The starting design is a 120-residue nanobody (VHH) modelled against a Hedgehog/Intein (Hint) domain-containing protein from Roseobacteraceae.

Starting design: QVQLQESGGGLVQAGGSLRLSCAASGRTSGINSMAWFRQTPGKEREFVAAIFLDVGYTLYADSVKGRLTISRGNAKNTVSLQMNVLKPDDTAVYYCAAYVARGSRTTEYWGQGTQVTVSS

Target: MSETGAAFDKNAAMDQVCVGNGTDERFLFAAQAPGGVRVLHLLAPGEVLCSDGTEAGRGVVSVYETADALEGCSRLVATGRTEALLRYVDFDRCAWTSNS

Backbone model:
């Protein structure tokens, strides 16, 4: 837990918001940064999806159980940040890295 | 683009341990997360573990929880998989993957794989 190894070289994208699949199942994820397009992708465990925006602020990330689901969980994410889904129970009950 | 090289595989007796490493080279600053998958002949690749590099969160398949640990490695741009209490069912080719999300696309990169064989 405290033993983080050598750092990866990382440039933060200030206007980007990202969502990651922190579960061991595949789900459909969406992300939209302020001023950006909404992007959707079926993510494997550990995969990340990002939306590039045009301004700082908060974007929205979402998860859906299937491609034809009418509702899913959503979370506001500050630009420059990644939010990962930790647990999906149903469209009303999701756990994200920011609320764990 | 990103190149991945796994190392550390080999033959080990059941109950034993191995440490796998995956070194990333190329444009590594864009990597959002890294993961380990494994594959036995005739089956699809199976998720093992992943780490989200900016937040440090890790996740594991149920079949490996408590036995396998993903972490950042000692060398720059490296992740490791510490494998303890190995079982014959852990025998597989282990692949490192890196995920890069840019320009509204997610690109996955894969290593060549390293064989882990657990004898009973």
């Amino acid at each position: 837990m405290s033993e983080t190894g050598a750092a990866f070289d990382k440039n933060a994208a200030m206007d980007q918001v990202c969502v990651g699949n922190g579960t061991d199942e595949r789900f459909l994820f969406a992300a939209q940064a302020p001023g950006g397009v909404r992007v959707l992708h079926l993510l494997a465990p550990g995969e990340v999806l990002c939306s590039d925006g045009t301004e700082a602020g908060r974007g929205v990330v979402s998860v859906y159980e299937t491609a034809d689901a009418l509702e899913g969980c959503s979370r506001l994410v500050a630009t420059g940040r990644t939010e990962a889904l930790l647990r999906y129970v149903d469209f009303d009950r999701c756990a994200w890295t920011s609320n764990s | 683009q990103v190149q991945l090289q796994e190392s550390g595989g080999g033959l080990v007796q059941a109950g034993g341990s191995l440490r796998l490493s995956c070194a990333a080279s190329g444009r590594t600053s864009g990597i959002n997360s890294m993961a380990w998958f494994r594959q036995t002949p005739g089956k699809e690749r199976e998720f093992v573990a992943a780490i989200f590099l900016d937040v440090g969160y890790t996740l594991y398949a149920d079949s490996v929880k408590g036995r396998l640990t993903i972490s950042r490695g000692n060398a720059k741009n490296t992740v490791s998989l510490q494998m303890n209490v190995l079982k014959p069912d852990d025998t597989a080719v282990y692949y490192c993957a890196a995920y890069v999300a840019r320009g509204s696309r997610t690109t996955e990169y894969w290593g060549q794989g390293t064989q882990v064989t657990v004898s009973s």

All structures and outcomes here are computed predictions, untested by experiment. Numbering is sequential along each chain and follows no antibody scheme.

The binder's CDR3 lies along the target strand G46 to C50, which CDR1 also reaches. CDR2 covers target G20 to T23 and the neighbouring T82, A84 and L86. Several framework residues meet the target's N-terminal segment around F8. Binder D62 and E108 sit near like charges, target D24 and E47 respectively.

Each candidate makes replacements in the running best, which is initially this design.

## Candidate 1: S104→E

Binder S104, in CDR3, grazes target V37, V39, C50 and D52. Set against the running best, the S104→E variant is predicted to be a weaker binder and is dropped. It has no reliable pose. A carboxylate probably suits neither the two valines nor the acidic D52.

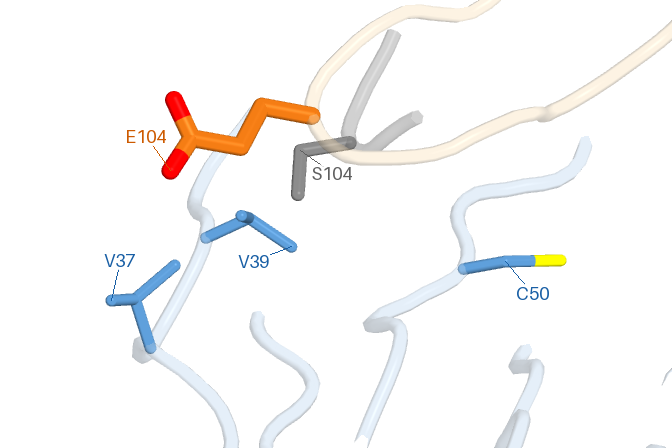
S104→E beside target V37, V39 and C50, with the old side chain gray, the new one orange and target residues blue. Dashes in these pictures mark polar contacts in a single prediction; some don't hold up in repeat predictions, and the text doesn't count them.

## Candidate 2: N32→A

Binder N32, in CDR1, rests against target V48. With N32→A, predicted affinity goes down, so asparagine stays. The variant cannot be placed with confidence, but alanine may be too short to cover the valine.

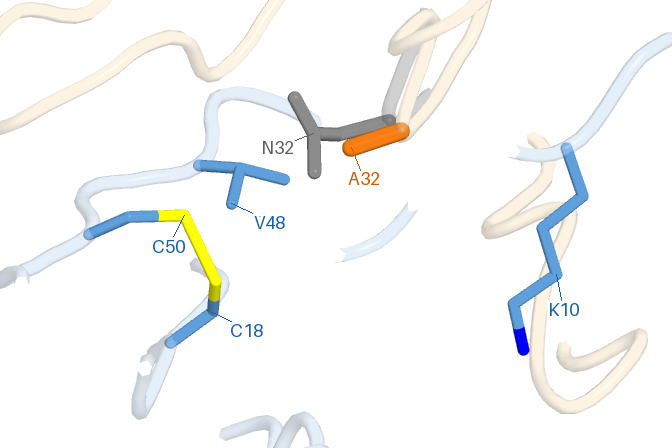
N32→A with target K10, C18, V48 and C50.

## Candidate 3: Y99→D

Binder Y99, in CDR3, lies against target G46 and E47. The binder bearing Y99→D is expected to stick far worse than the running best and is discarded. Its pose is uncertain. The likely cost is twofold: the ring's packing surface disappears, and a negative charge arrives beside E47.

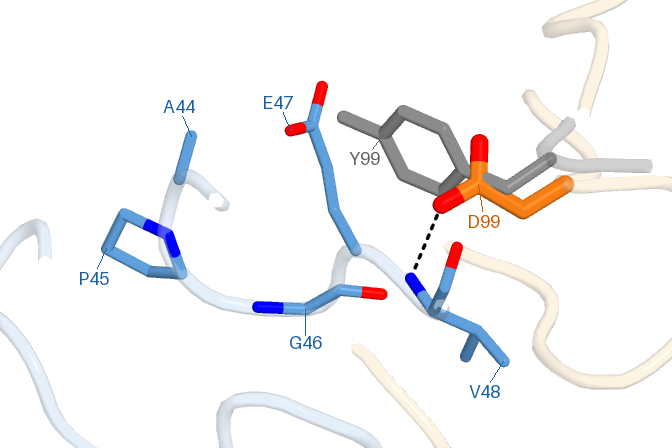
Y99→D with the target stretch A44 to V48.

## Candidate 4: A101→P

Binder A101, in CDR3, nestles against target V48, L49 and C50. A101→P appears to impair modelled binding severely, and alanine stays. No dependable pose emerges. Proline restricts the backbone and removes its amide hydrogen, which may stop the loop from lying along the target strand.

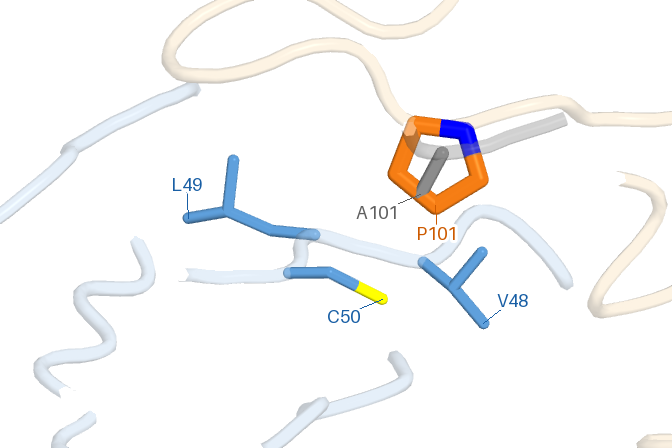
A101→P with target V48, L49 and C50.

## Candidate 5: T28→V/S104→T/E108→R

Binder T28, in CDR1, brushes target F8 and D9. In CDR3, S104 grazes target V37, V39, C50 and D52, while E108 sits near target E47. The predicted outcome for T28→V/S104→T/E108→R is a gain of affinity, and it becomes the running best.

Binder V28 has no steady contact, T104 packs against target V39, and R108 lightly touches target E47. Binder F52 and A101 both lose their packing on target V48. Relief of charge repulsion and an added methyl group beside a valine are both plausible benefits, but no single replacement can be credited.

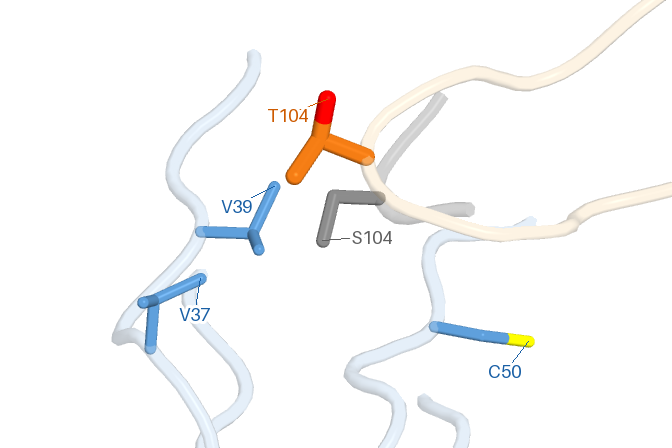
S104→T with target V37, V39 and C50.

## Candidate 6: S29→P/A50→E/T104→D

Binder S29 (CDR1) skims target K10 and N11, A50 (CDR2) skims target G46, and T104 rests on target V39. The S29→P/A50→E/T104→D variant should bind far less tightly than the running best, according to the prediction, and is dropped. It has no trustworthy pose. An acid at 104 may again be unwelcome, though the proline or the larger, charged residue at 50 could equally be responsible.

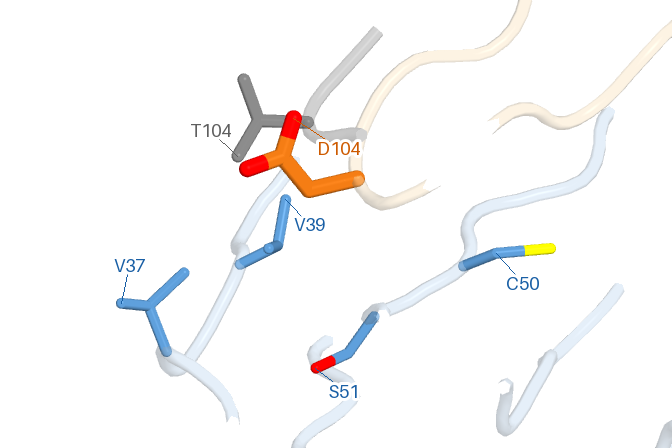
T104→D, laid onto the earlier design's pose, with target V37, V39, C50 and S51.

## Candidate 7: V55→T

Binder V55, in CDR2, makes only glancing contact with target T82 and T97. Against the running best, the V55→T variant is computed to be a much weaker binder, so valine stays. The pose is unresolved, and such light contacts do not explain why exchanging a methyl for a hydroxyl costs so much.

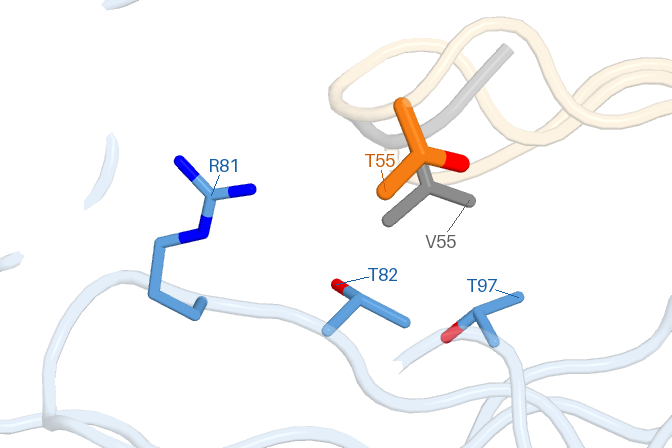
V55→T with target R81, T82 and T97.

## Candidate 8: R105→G

Binder R105, in CDR3, has no lasting contact with the target. With R105→G, predicted affinity falls sharply, and arginine is kept. There is no reliable pose and no lost contact to blame. Glycine may make the loop too flexible, or the positive charge may matter at a distance.

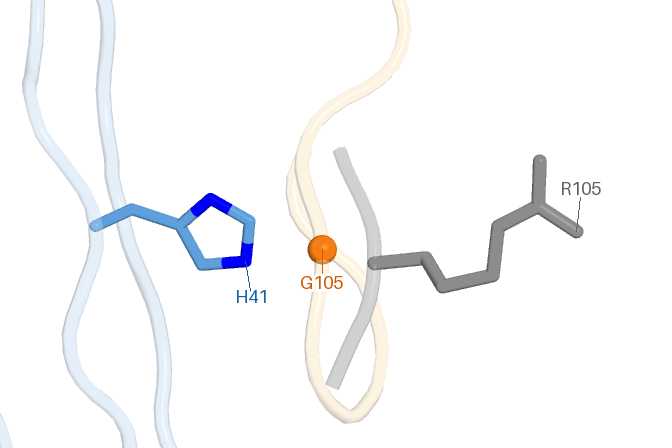
R105→G with target H41.

## Candidate 9: F52→Y

Binder F52, in CDR2, sits on target G20, N21, G22, G46 and A84. The binder bearing F52→Y is predicted to stick less well than the running best and is set aside.

The tyrosine hydrogen-bonds to the backbone of target N21, G46 and E47, and trades packing on G22 for E47. Burying a hydroxyl means stripping away its water, and the new bonds may not repay that cost in so snug a site.

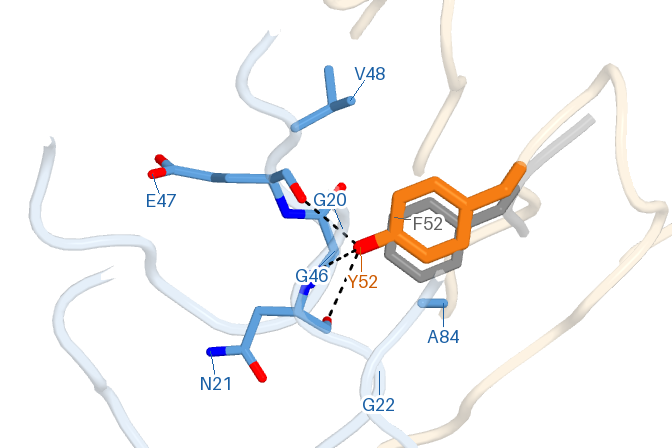
F52→Y with target G20 to G22, G46 to V48, and A84.

## Candidate 10: Y99→R

Binder Y99 now leans on target E47. Y99→R appears to impair computed binding greatly, so tyrosine stays. Although arginine could in principle pair with E47, no convincing pose forms. Since both charges fare badly here, the aromatic ring is probably what counts.

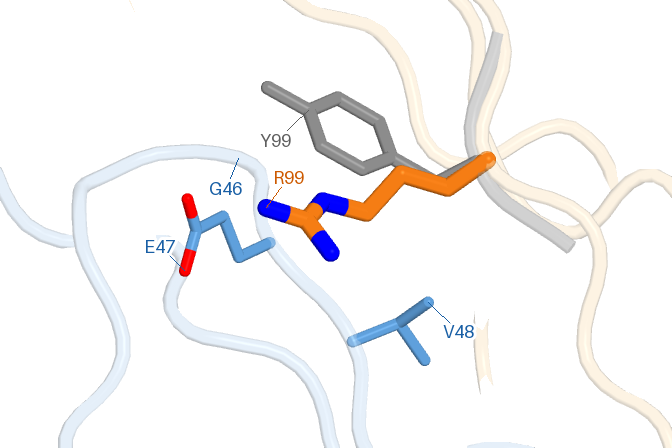
Y99→R, laid onto the earlier design's pose, with target G46, E47 and V48.

## Candidate 11: S29→F

Binder S29, in CDR1, only skims target K10 and N11. For S29→F, the prediction is a gain of affinity, making it the running best. The phenylalanine merely brushes target D9, K10 and N11, so the contacts offer no clear explanation.

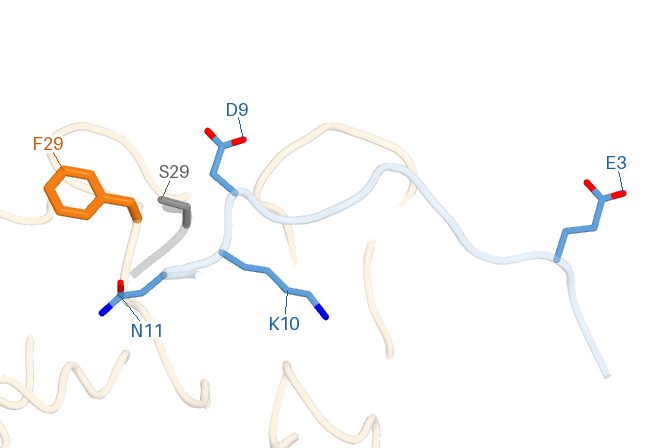
S29→F with target E3, D9, K10 and N11.

## Candidate 12: G30→R

Binder G30, next along CDR1, lightly touches target D9, K10 and N11. The G30→R variant is expected to bind more tightly than the running best and takes its place.

The arginine hydrogen-bonds to target Q16 and the pose shifts. Binder F29 gains packing on target A13, while binder V28 loses the packing it had by now made on target D9, and binder M34 and L53 leave target F8. The long side chain probably anchors an arrangement that seats the neighbouring ring better.

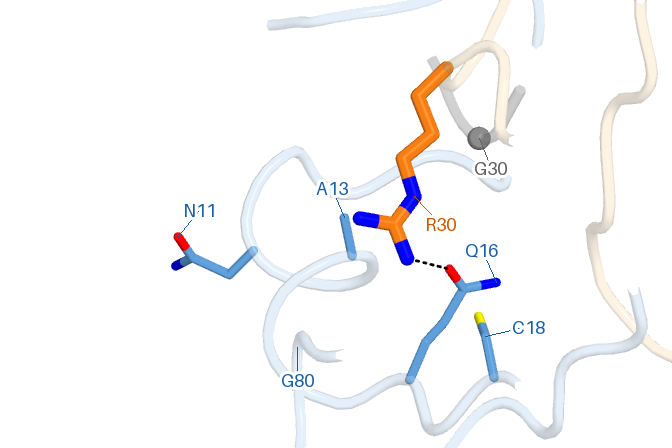
G30→R with target N11, A13, Q16, C18 and G80.

## Candidate 13: R30→H

Binder R30 holds a hydrogen bond to target Q16. Compared with the running best, the R30→H variant is a far weaker binder in the prediction and is dropped.

Histidine finds no steady contact. Binder F29 comes off target A13, and binder T104 loses a backbone hydrogen bond to target H41. Histidine, like the original glycine, probably lacks the reach to hold Q16.

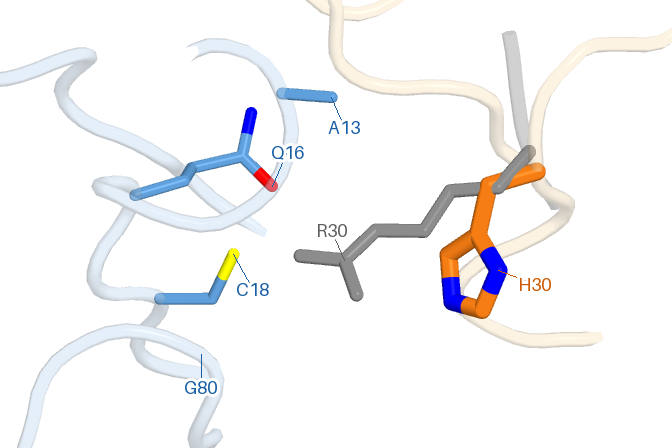
R30→H with target A13, Q16, C18 and G80.

## Candidate 14: S33→E/Y57→F/Y99→M

Binder S33 (CDR1) hydrogen-bonds to the backbone of target G46, Y57 (CDR2) covers target G22, L86 and T97, and Y99 leans on target E47. With S33→E/Y57→F/Y99→M, predicted affinity drops steeply, and none of the three is kept.

The variant cannot be placed reliably. Losing the ring at 99 fits the earlier results, but glutamate at 33 could also break a hydrogen bond and repel target E47. The effect of removing the hydroxyl at 57 cannot be separated out.

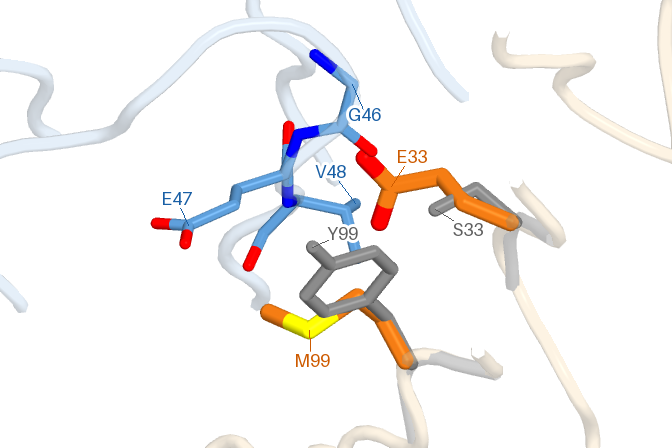
Y99→M and S33→E, laid onto the earlier design's pose, with target G46, E47 and V48.

## Candidate 15: F29→S

Binder F29 now packs against target F8, A12, A13 and Q16. The binder bearing F29→S, which restores the starting residue, is modelled to stick far worse than the running best, so phenylalanine stays.

Serine only grazes target D9, K10 and N11. The pose shifts, returning binder M34 and L53 to target F8 and bringing binder R72 onto target A7. Binder R30 loses its bond to target Q16, which suggests that the ring and the arginine hold each other in place.

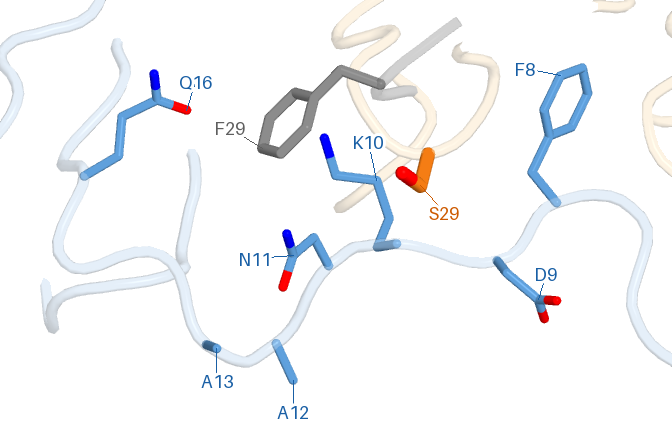
F29→S with target F8 to A13 and Q16.

## Candidate 16: L59→F

Binder L59, in CDR2, fits against target G22, T23 and P45. L59→F appears to weaken predicted binding greatly and is not kept. The ring retains G22 and T23 but loses P45, and the backbone bond from binder T104 to target H41 also goes. Phenylalanine may be too bulky and flat for this spot, disturbing the fit further away.

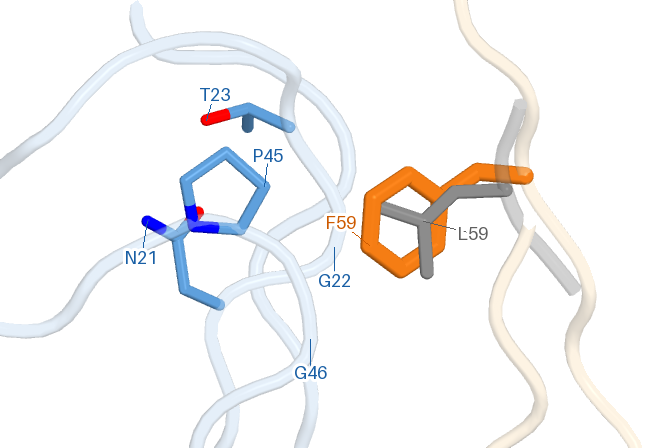
L59→F with target N21, G22, T23, P45 and G46.

## Candidate 17: D54→Q

Binder D54, in CDR2, hydrogen-bonds to target T82. The computed outcome for D54→Q is a gain of affinity, and it becomes the running best.

Glutamine keeps that bond, adds hydrogen bonds to the backbone of target G80 and T82, and packs along target R81. Its extra length and an amide that can donate as well as accept probably suit this strand better than a short carboxylate.

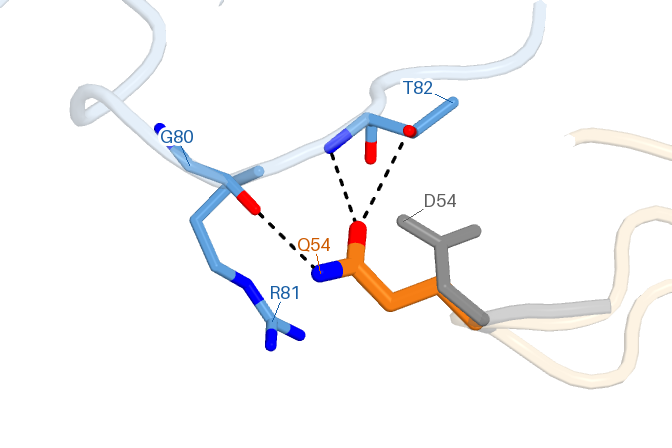
D54→Q with target G80, R81 and T82.

## Candidate 18: T106→A

Binder T106, in CDR3, hydrogen-bonds to the backbone of target V48. The T106→A variant is expected to bind far less tightly than the running best and is discarded. Its pose is uncertain. Alanine has no hydroxyl, so it probably releases a tie between CDR3 and the target strand.

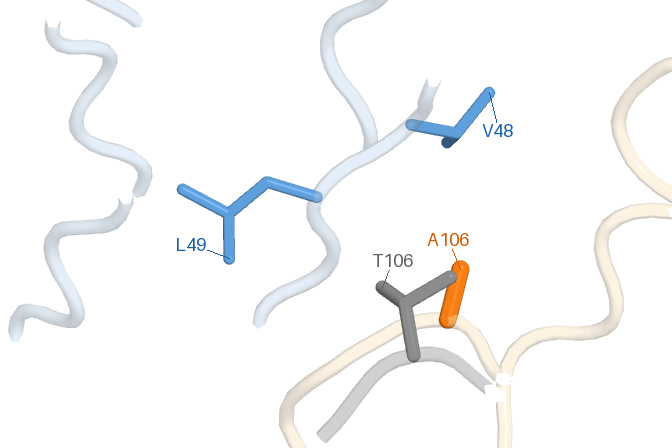
T106→A with target V48 and L49.

## The final design

The best design overall is candidate 17: QVQLQESGGGLVQAGGSLRLSCAASGRVFRINSMAWFRQTPGKEREFVAAIFLQVGYTLYADSVKGRLTISRGNAKNTVSLQMNVLKPDDTAVYYCAAYVARGTRTTRYWGQGTQVTVSS

It carries T28→V/S29→F/G30→R/D54→Q/S104→T/E108→R. It is predicted to bind far better than the starting design, with a confidently modelled interface.

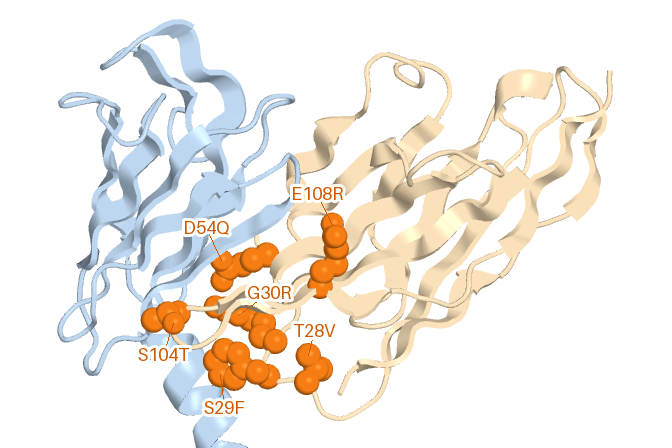
The final complex, with the target pale blue, the binder pale orange and side chains that differ from the start as orange spheres.

## What this target wants

The predictions favor a close fit along target G46 to C50. On the binder, that means an aromatic ring at 99, a small alanine at 101, asparagine at 32, and a hydroxyl at 106 to bond with the target backbone. Binder S33 makes a similar bond. Threonine at 104 and arginine at 108 look suitable, though they are supported only as a group with V28.

In CDR2, the predictions favor phenylalanine at 52 over the target's glycine-rich patch, valine at 55, leucine at 59 against target P45, and glutamine at 54 to reach target G80 to T82. Binder Y57 adds packing on target L86 and T97. In CDR1, they favor F29 and R30 together, with the ring on target A12 and A13 and the arginine bonded to target Q16.

They disfavor acids at binder 104, either charge at 99, proline at 101, glycine at 105, and enlarging F52 or L59. Extra hydrogen bonds do not guarantee a predicted gain, and residues with little target contact, such as binder V55 and R105, are not necessarily free to change.